Antibody substitutions against a DinI-like family protein

The target is a DinI-like family protein from Enterobacterales: MLNIDIKFTERDIQGMPKGSMSALEKEIIKKIGIRYSDMILRVRKSSSQGINISGVKGEEKKQVMKAIEKIWEDDSWLPL

The starting antibody Fv, numbered sequentially along each chain: VH: QVQLKESGPGLVAPSQSLSITCTVSGFSLLLYYVNWVRQPPEKGLEWLGMIGPSGTTTYNSALKSRLSITKDNSKSQVFLKMNSLQTDDTARYYCAMKVMLTAFDYWGQGTLVTVSA VL: NIMMTQSPSSLAVSAGEKVTMSCKSSQSLLNPNSGRNRLAWYQQKPGQSPKLLIYWASTRYSGVPDRFTGSGSGTDFTLTINSVQTEDLAVYYCHQYYDGHTFGGGTKLEIK

All structures and binding effects described here are computed rather than measured.

Candidate 1. True or false: Y to N at heavy-chain position 32 is predicted to weaken binding?

Prediction: False, modelled binding strengthens. In CDR-H1, the tyrosine hydrogen-bonds to target D12 and rests against Q49. The smaller asparagine hydrogen-bonds to Q49 instead, while heavy-chain L31 and Y33 gain contacts with target Q49 and E69, respectively. A compact amide may let the loop settle closer. This candidate becomes the parent, the design on which further substitutions are made.

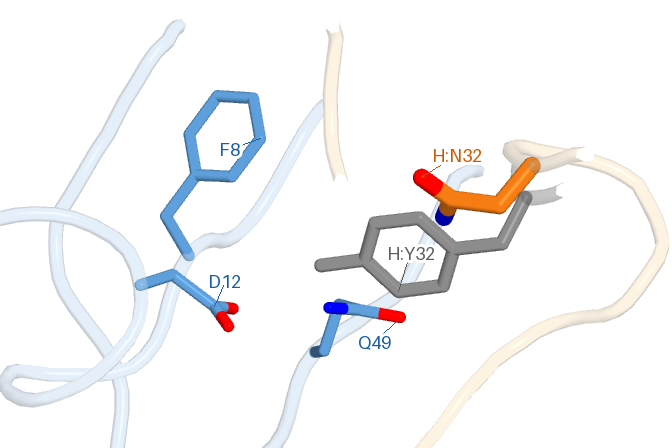
Heavy-chain Y (gray) to N (orange) at position 32, with target F8, D12 and Q49 in blue. These views use one predicted model apiece and draw its polar contacts as dashes; the description keeps to bonds found in a majority of the models.

Candidate 2. Might S to A at heavy-chain position 54 be expected to give poorer binding?

Prediction: No, better binding is expected. This CDR-H2 serine hydrogen-bonds to target E69. Alanine bonds to E69 through its backbone and nestles against M65, K66 and E69, so a methyl group may suit the carbon-rich parts of this helix. Heavy-chain T56 replaces heavy-chain Y33 in bonding to E69, and heavy-chain L30 and L31 reach target I51 and I6, though some contacts elsewhere lapse. The substitution is kept.

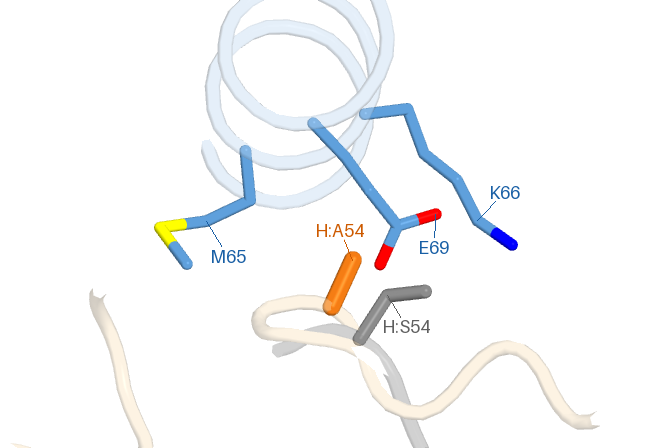
S to A at heavy-chain position 54, with target M65, K66 and E69.

Candidate 3. What do L to T at heavy-chain position 101 and S to T at light-chain position 62 do to predicted affinity?

Prediction: They leave it about the same. The CDR-H3 leucine lies along target W72 to D75 and L78, whereas threonine retains only L78. In CDR-L2, either residue at position 62 merely grazes the target near Q14. A hydrogen bond from light-chain W56 to target D75 returns, perhaps offsetting the lost packing. The parent stays.

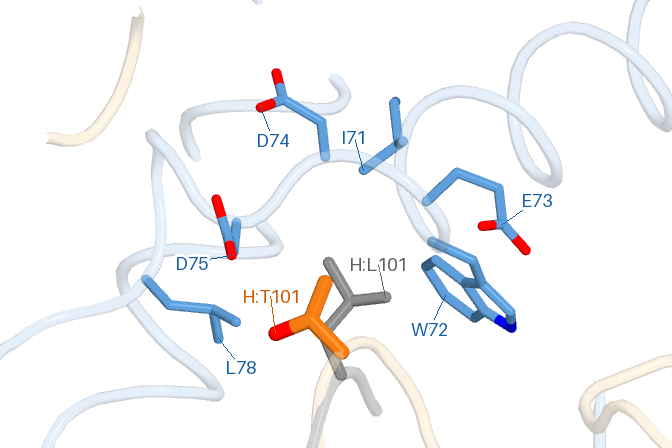
L to T at heavy-chain position 101, with target W72, E73, D74, D75 and L78.

Candidate 4. True or false: R to K at light-chain position 36 makes a weaker binder in the model?

Prediction: False, computed binding barely shifts. Both cationic side chains reach from CDR-L1 to hydrogen-bond with the target backbone at D75 and L78. Lysine gives up the bond to P79 and moves its packing from L78 to D75 and L80, apparently an even exchange. It is not adopted here.

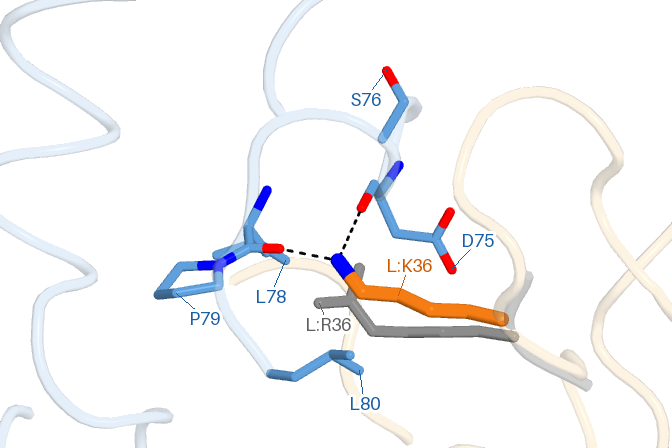
R to K at light-chain position 36, with target D75, L78, P79 and L80.

Candidate 5. Might R to K at light-chain position 38 be expected to impair binding?

Prediction: No, similar binding is expected. The CDR-L1 arginine forms a salt bridge with target D75, which the shorter lysine hardly reaches. The bridge thus seems dispensable, at least while a positive charge remains nearby. The parent keeps arginine.

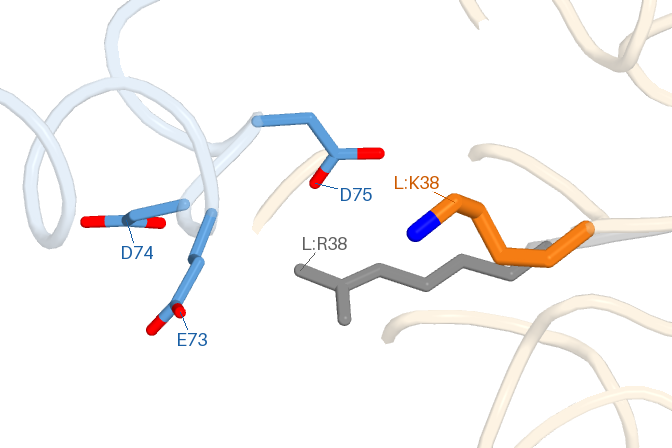
R to K at light-chain position 38, with target E73, D74 and D75.

Candidate 6. What happens to predicted affinity with V to L at heavy-chain position 99 and M to F at heavy-chain position 100?

Prediction: It rises. In CDR-H3, valine only skims the target, but the longer leucine meets F8 and D12 and makes a backbone hydrogen bond to W72. Phenylalanine keeps methionine's contacts with target M16 and W77 and trades F8 for W72. Although heavy-chain L101 loses target L78, the pair plausibly fills this hydrophobic patch better. Their contributions cannot be separated here, and both carry forward.

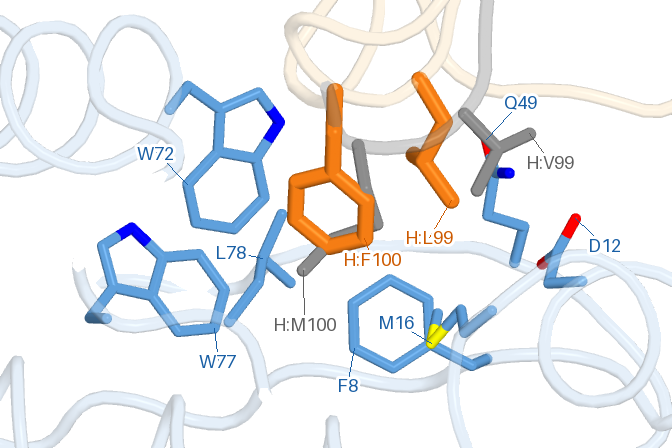
Heavy-chain V to L at position 99 and M to F at position 100, with target F8, D12, M16, W72 and W77.

Candidate 7. True or false: L to T at heavy-chain position 101, alone in this parent, weakens predicted binding?

Prediction: False, it hardly changes. Leucine lies against target W72, E73 and D74, while threonine only brushes G15 and L78. The contacts do not explain why this loss costs so little. Leucine stays.

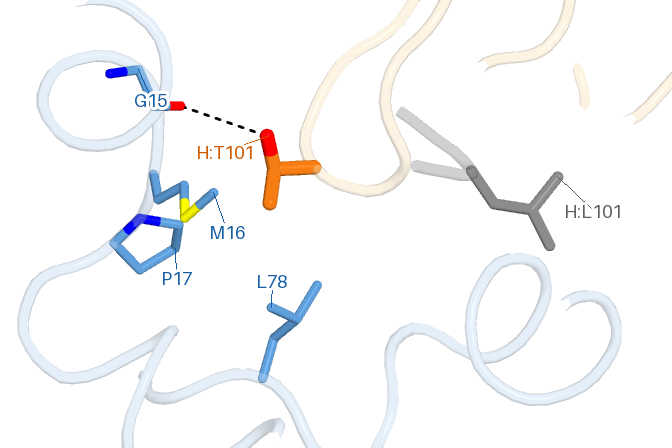
L to T at heavy-chain position 101, with the old binder overlaid on the new pose beside target G15, M16, P17 and L78.

Candidate 8. Might poorer binding be expected from combining P to I at heavy-chain position 53, T to L at heavy-chain position 102 and R to K at light-chain position 36?

Prediction: No, modelled binding improves. Where the CDR-H2 proline touches only target E69, isoleucine spans M65, I68, E69 and W72. In CDR-H3, threonine has no lasting contact, but leucine reaches target P17 and L78. Lysine behaves as before, and light-chain Y55 and W56 gain packing against target P17 and P79. Lysine alone was neutral earlier, which suggests that the added hydrophobic coverage matters, though neither heavy-chain substitution is tested separately. All three enter the parent.

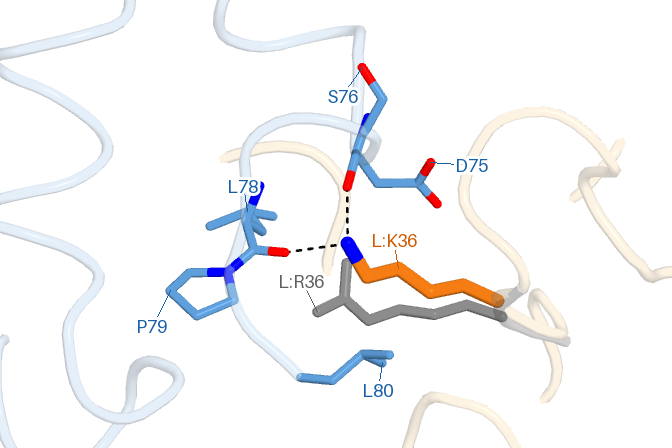
R to K at light-chain position 36, with target D75, S76, L78, P79 and L80.

Candidate 9. What do R to G at light-chain position 38 and Y to F at light-chain position 55 do to predicted affinity?

Prediction: They lower it. Glycine removes the salt bridge to target D75. At framework position 55, either ring rests on target P17, but heavy-chain L102 loses its own contact there. Since lysine at position 38 gave up the bridge harmlessly, the cause may instead be lost charge, a looser loop or the missing tyrosine hydroxyl. Neither substitution is kept.

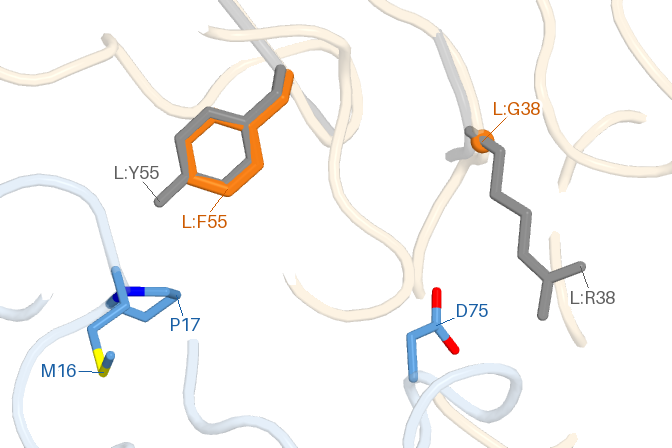
Light-chain R to G at position 38 and Y to F at position 55, with target M16, P17 and D75.

Candidate 10. True or false: L to I at heavy-chain position 101 is predicted to weaken binding?

Prediction: False, computed binding stays about level. Both isomers make a backbone-to-backbone hydrogen bond with target W72 and touch E73 and D75. Isoleucine adds D74, while heavy-chain L102 slips off target P17. Such similar side chains appear interchangeable here, and the parent stands.

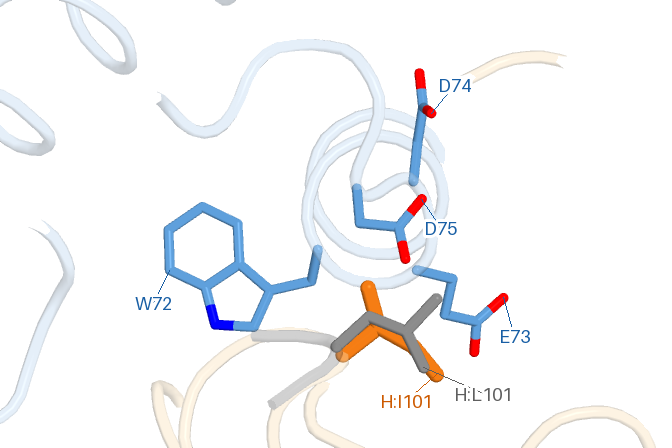
L to I at heavy-chain position 101, with target W72, E73, D74 and D75.

Candidate 11. Might F to M at heavy-chain position 100 be expected to reduce binding?

Prediction: Yes, poorer binding is expected. In this parent, phenylalanine sits among target F8, M16, L24, W72, W77 and L78. Methionine keeps all but L78, which heavy-chain L102 also loses, and new contacts elsewhere do not compensate. This reversal isolates position 100 and suggests that a rigid ring fills the pocket better than a flexible chain. Phenylalanine is retained.

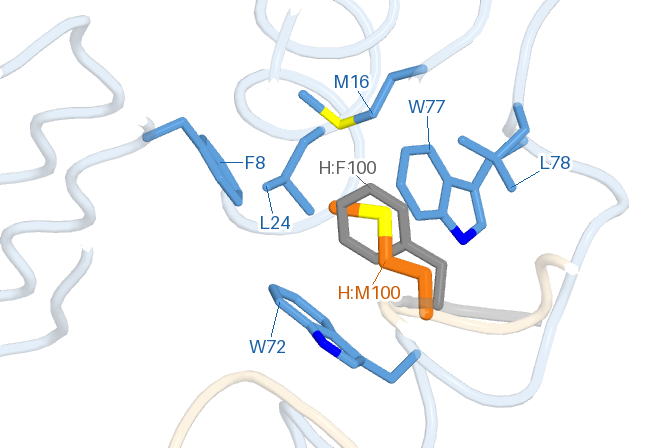
F to M at heavy-chain position 100, with target F8, M16, L24, W72, W77 and L78.

Candidate 12. What does S to G at light-chain position 34 do to predicted affinity?

Prediction: It leaves it essentially unchanged. The CDR-L1 serine hydrogen-bonds to target D75 and lies against D75 and S76, whereas glycine only grazes L80. New contacts from heavy-chain Q1 to target R11 and from light-chain K36 to target L78 may make up the difference. Serine remains.

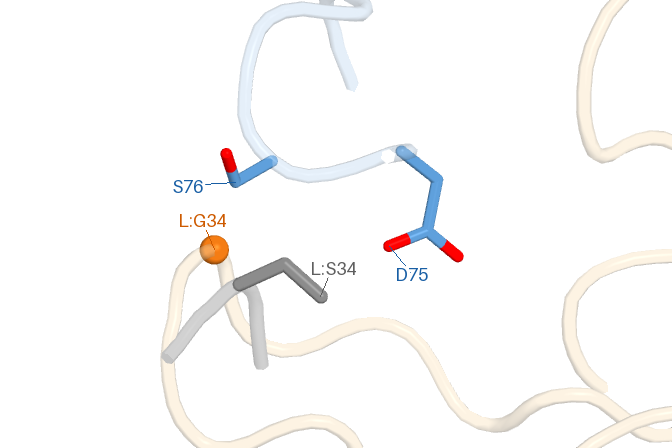
S to G at light-chain position 34, with target D75 and S76.

Candidate 13. True or false: L to H at heavy-chain position 101 weakens modelled binding?

Prediction: False, it barely moves. Histidine preserves the backbone bond to target W72 and the packing against E73, loses D75 and adds a hydrogen bond to the E73 backbone. The position seems to accept polar and nonpolar side chains alike. The parent is unchanged.

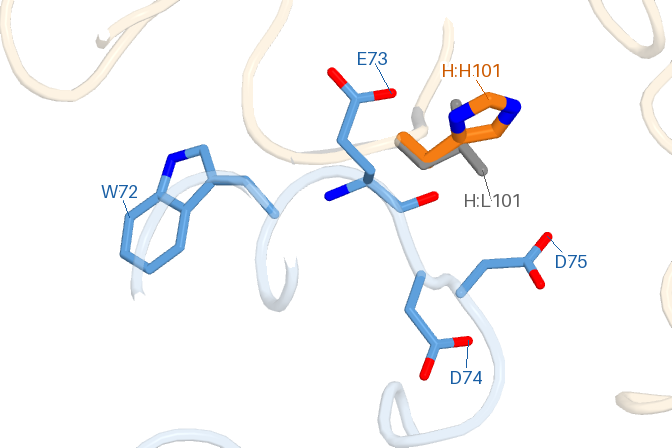
L to H at heavy-chain position 101, with target W72, E73, D74 and D75.

Candidate 14. Might the variant with S to A at light-chain position 62 be expected to bind more poorly?

Prediction: No, comparable binding is expected. Both residues make only glancing contact with target Q14, so the hydroxyl probably contributes little at this edge of the interface. Alanine is not carried forward.

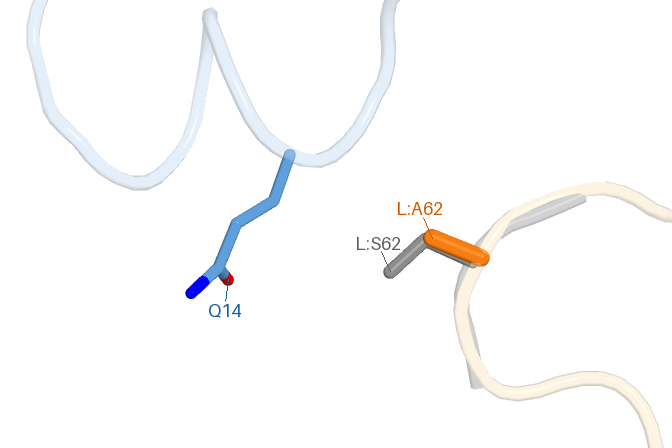
S to A at light-chain position 62, with target Q14.

Candidate 15. How does predicted affinity respond to the heavy-chain substitutions L to I at position 31, N to Q at position 32 and F to Y at position 100?

Prediction: It falls sharply. Isoleucine loses leucine's packing against target I6 and W72, and the longer glutamine loses asparagine's hydrogen bond to Q49. Tyrosine keeps target F8, M16 and W72 but loses L24, W77 and L78, perhaps because its hydroxyl suits the nonpolar pocket poorly. The backbone bond between heavy-chain L101 and target W72 also disappears. No single substitution can be blamed, and all are dropped.

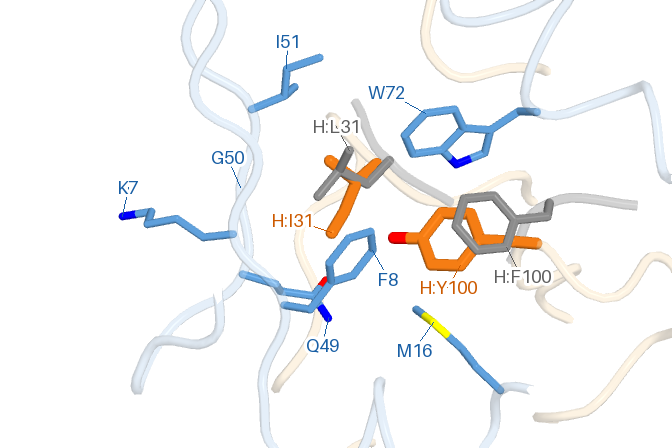
Heavy-chain L to I at position 31 and F to Y at position 100, with target F8, M16, Q49, I51 and W72.

Candidate 16. True or false: N to F at heavy-chain position 32 with F to R at heavy-chain position 100 weakens predicted binding?

Prediction: True, and by a large margin. Phenylalanine at position 32 touches target Q49 but cannot replace the amide's hydrogen bond, and heavy-chain L30 and L31 lose packing. Arginine retains only target M16 and W72 in the pocket. Placing a charge among hydrophobic residues and crowding CDR-H1 are both plausible causes. The parent is retained.

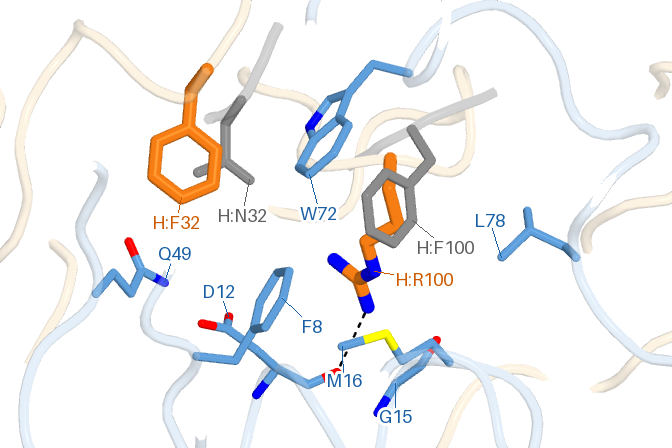
Heavy-chain N to F at position 32 and F to R at position 100, with target F8, M16, Q49, W72 and L78.

The best design overall is candidate 8, with a confidently modelled interface and far better predicted binding than the start: VH: QVQLKESGPGLVAPSQSLSITCTVSGFSLLLNYVNWVRQPPEKGLEWLGMIGIAGTTTYNSALKSRLSITKDNSKSQVFLKMNSLQTDDTARYYCAMKLFLLAFDYWGQGTLVTVSA VL: NIMMTQSPSSLAVSAGEKVTMSCKSSQSLLNPNSGKNRLAWYQQKPGQSPKLLIYWASTRYSGVPDRFTGSGSGTDFTLTINSVQTEDLAVYYCHQYYDGHTFGGGTKLEIK

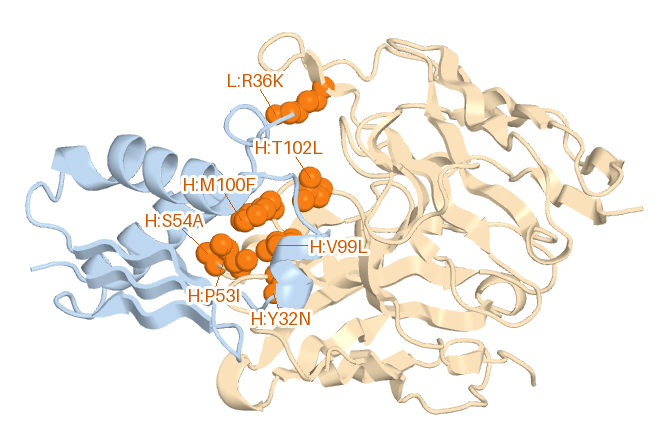
The final complex, with the target pale blue, the binder pale orange and side chains that differ from the start as orange spheres.

The predictions favor a hydrophobic center, with phenylalanine at heavy-chain position 100 filling the target pocket around F8, M16, W72 and W77. Leucines at heavy-chain positions 99 and 102 flank it and isoleucine at heavy-chain position 53 covers the target helix, though these are supported only in combinations. Small residues are favored at heavy-chain positions 54 and 32: alanine against that helix and asparagine bonding to target Q49, beside the well-packed heavy-chain L31. Near target D75, the favored design has positive side chains at light-chain positions 36 and 38, where arginine and lysine perform similarly.

Heavy-chain position 101 and light-chain positions 34 and 62 tolerate the substitutions tried. The predictions disfavor methionine at heavy-chain position 100. From combined substitutions only, they also caution against tyrosine or arginine there, isoleucine at heavy-chain position 31, glutamine or phenylalanine at heavy-chain position 32, and glycine at light-chain position 38 paired with phenylalanine at light-chain position 55.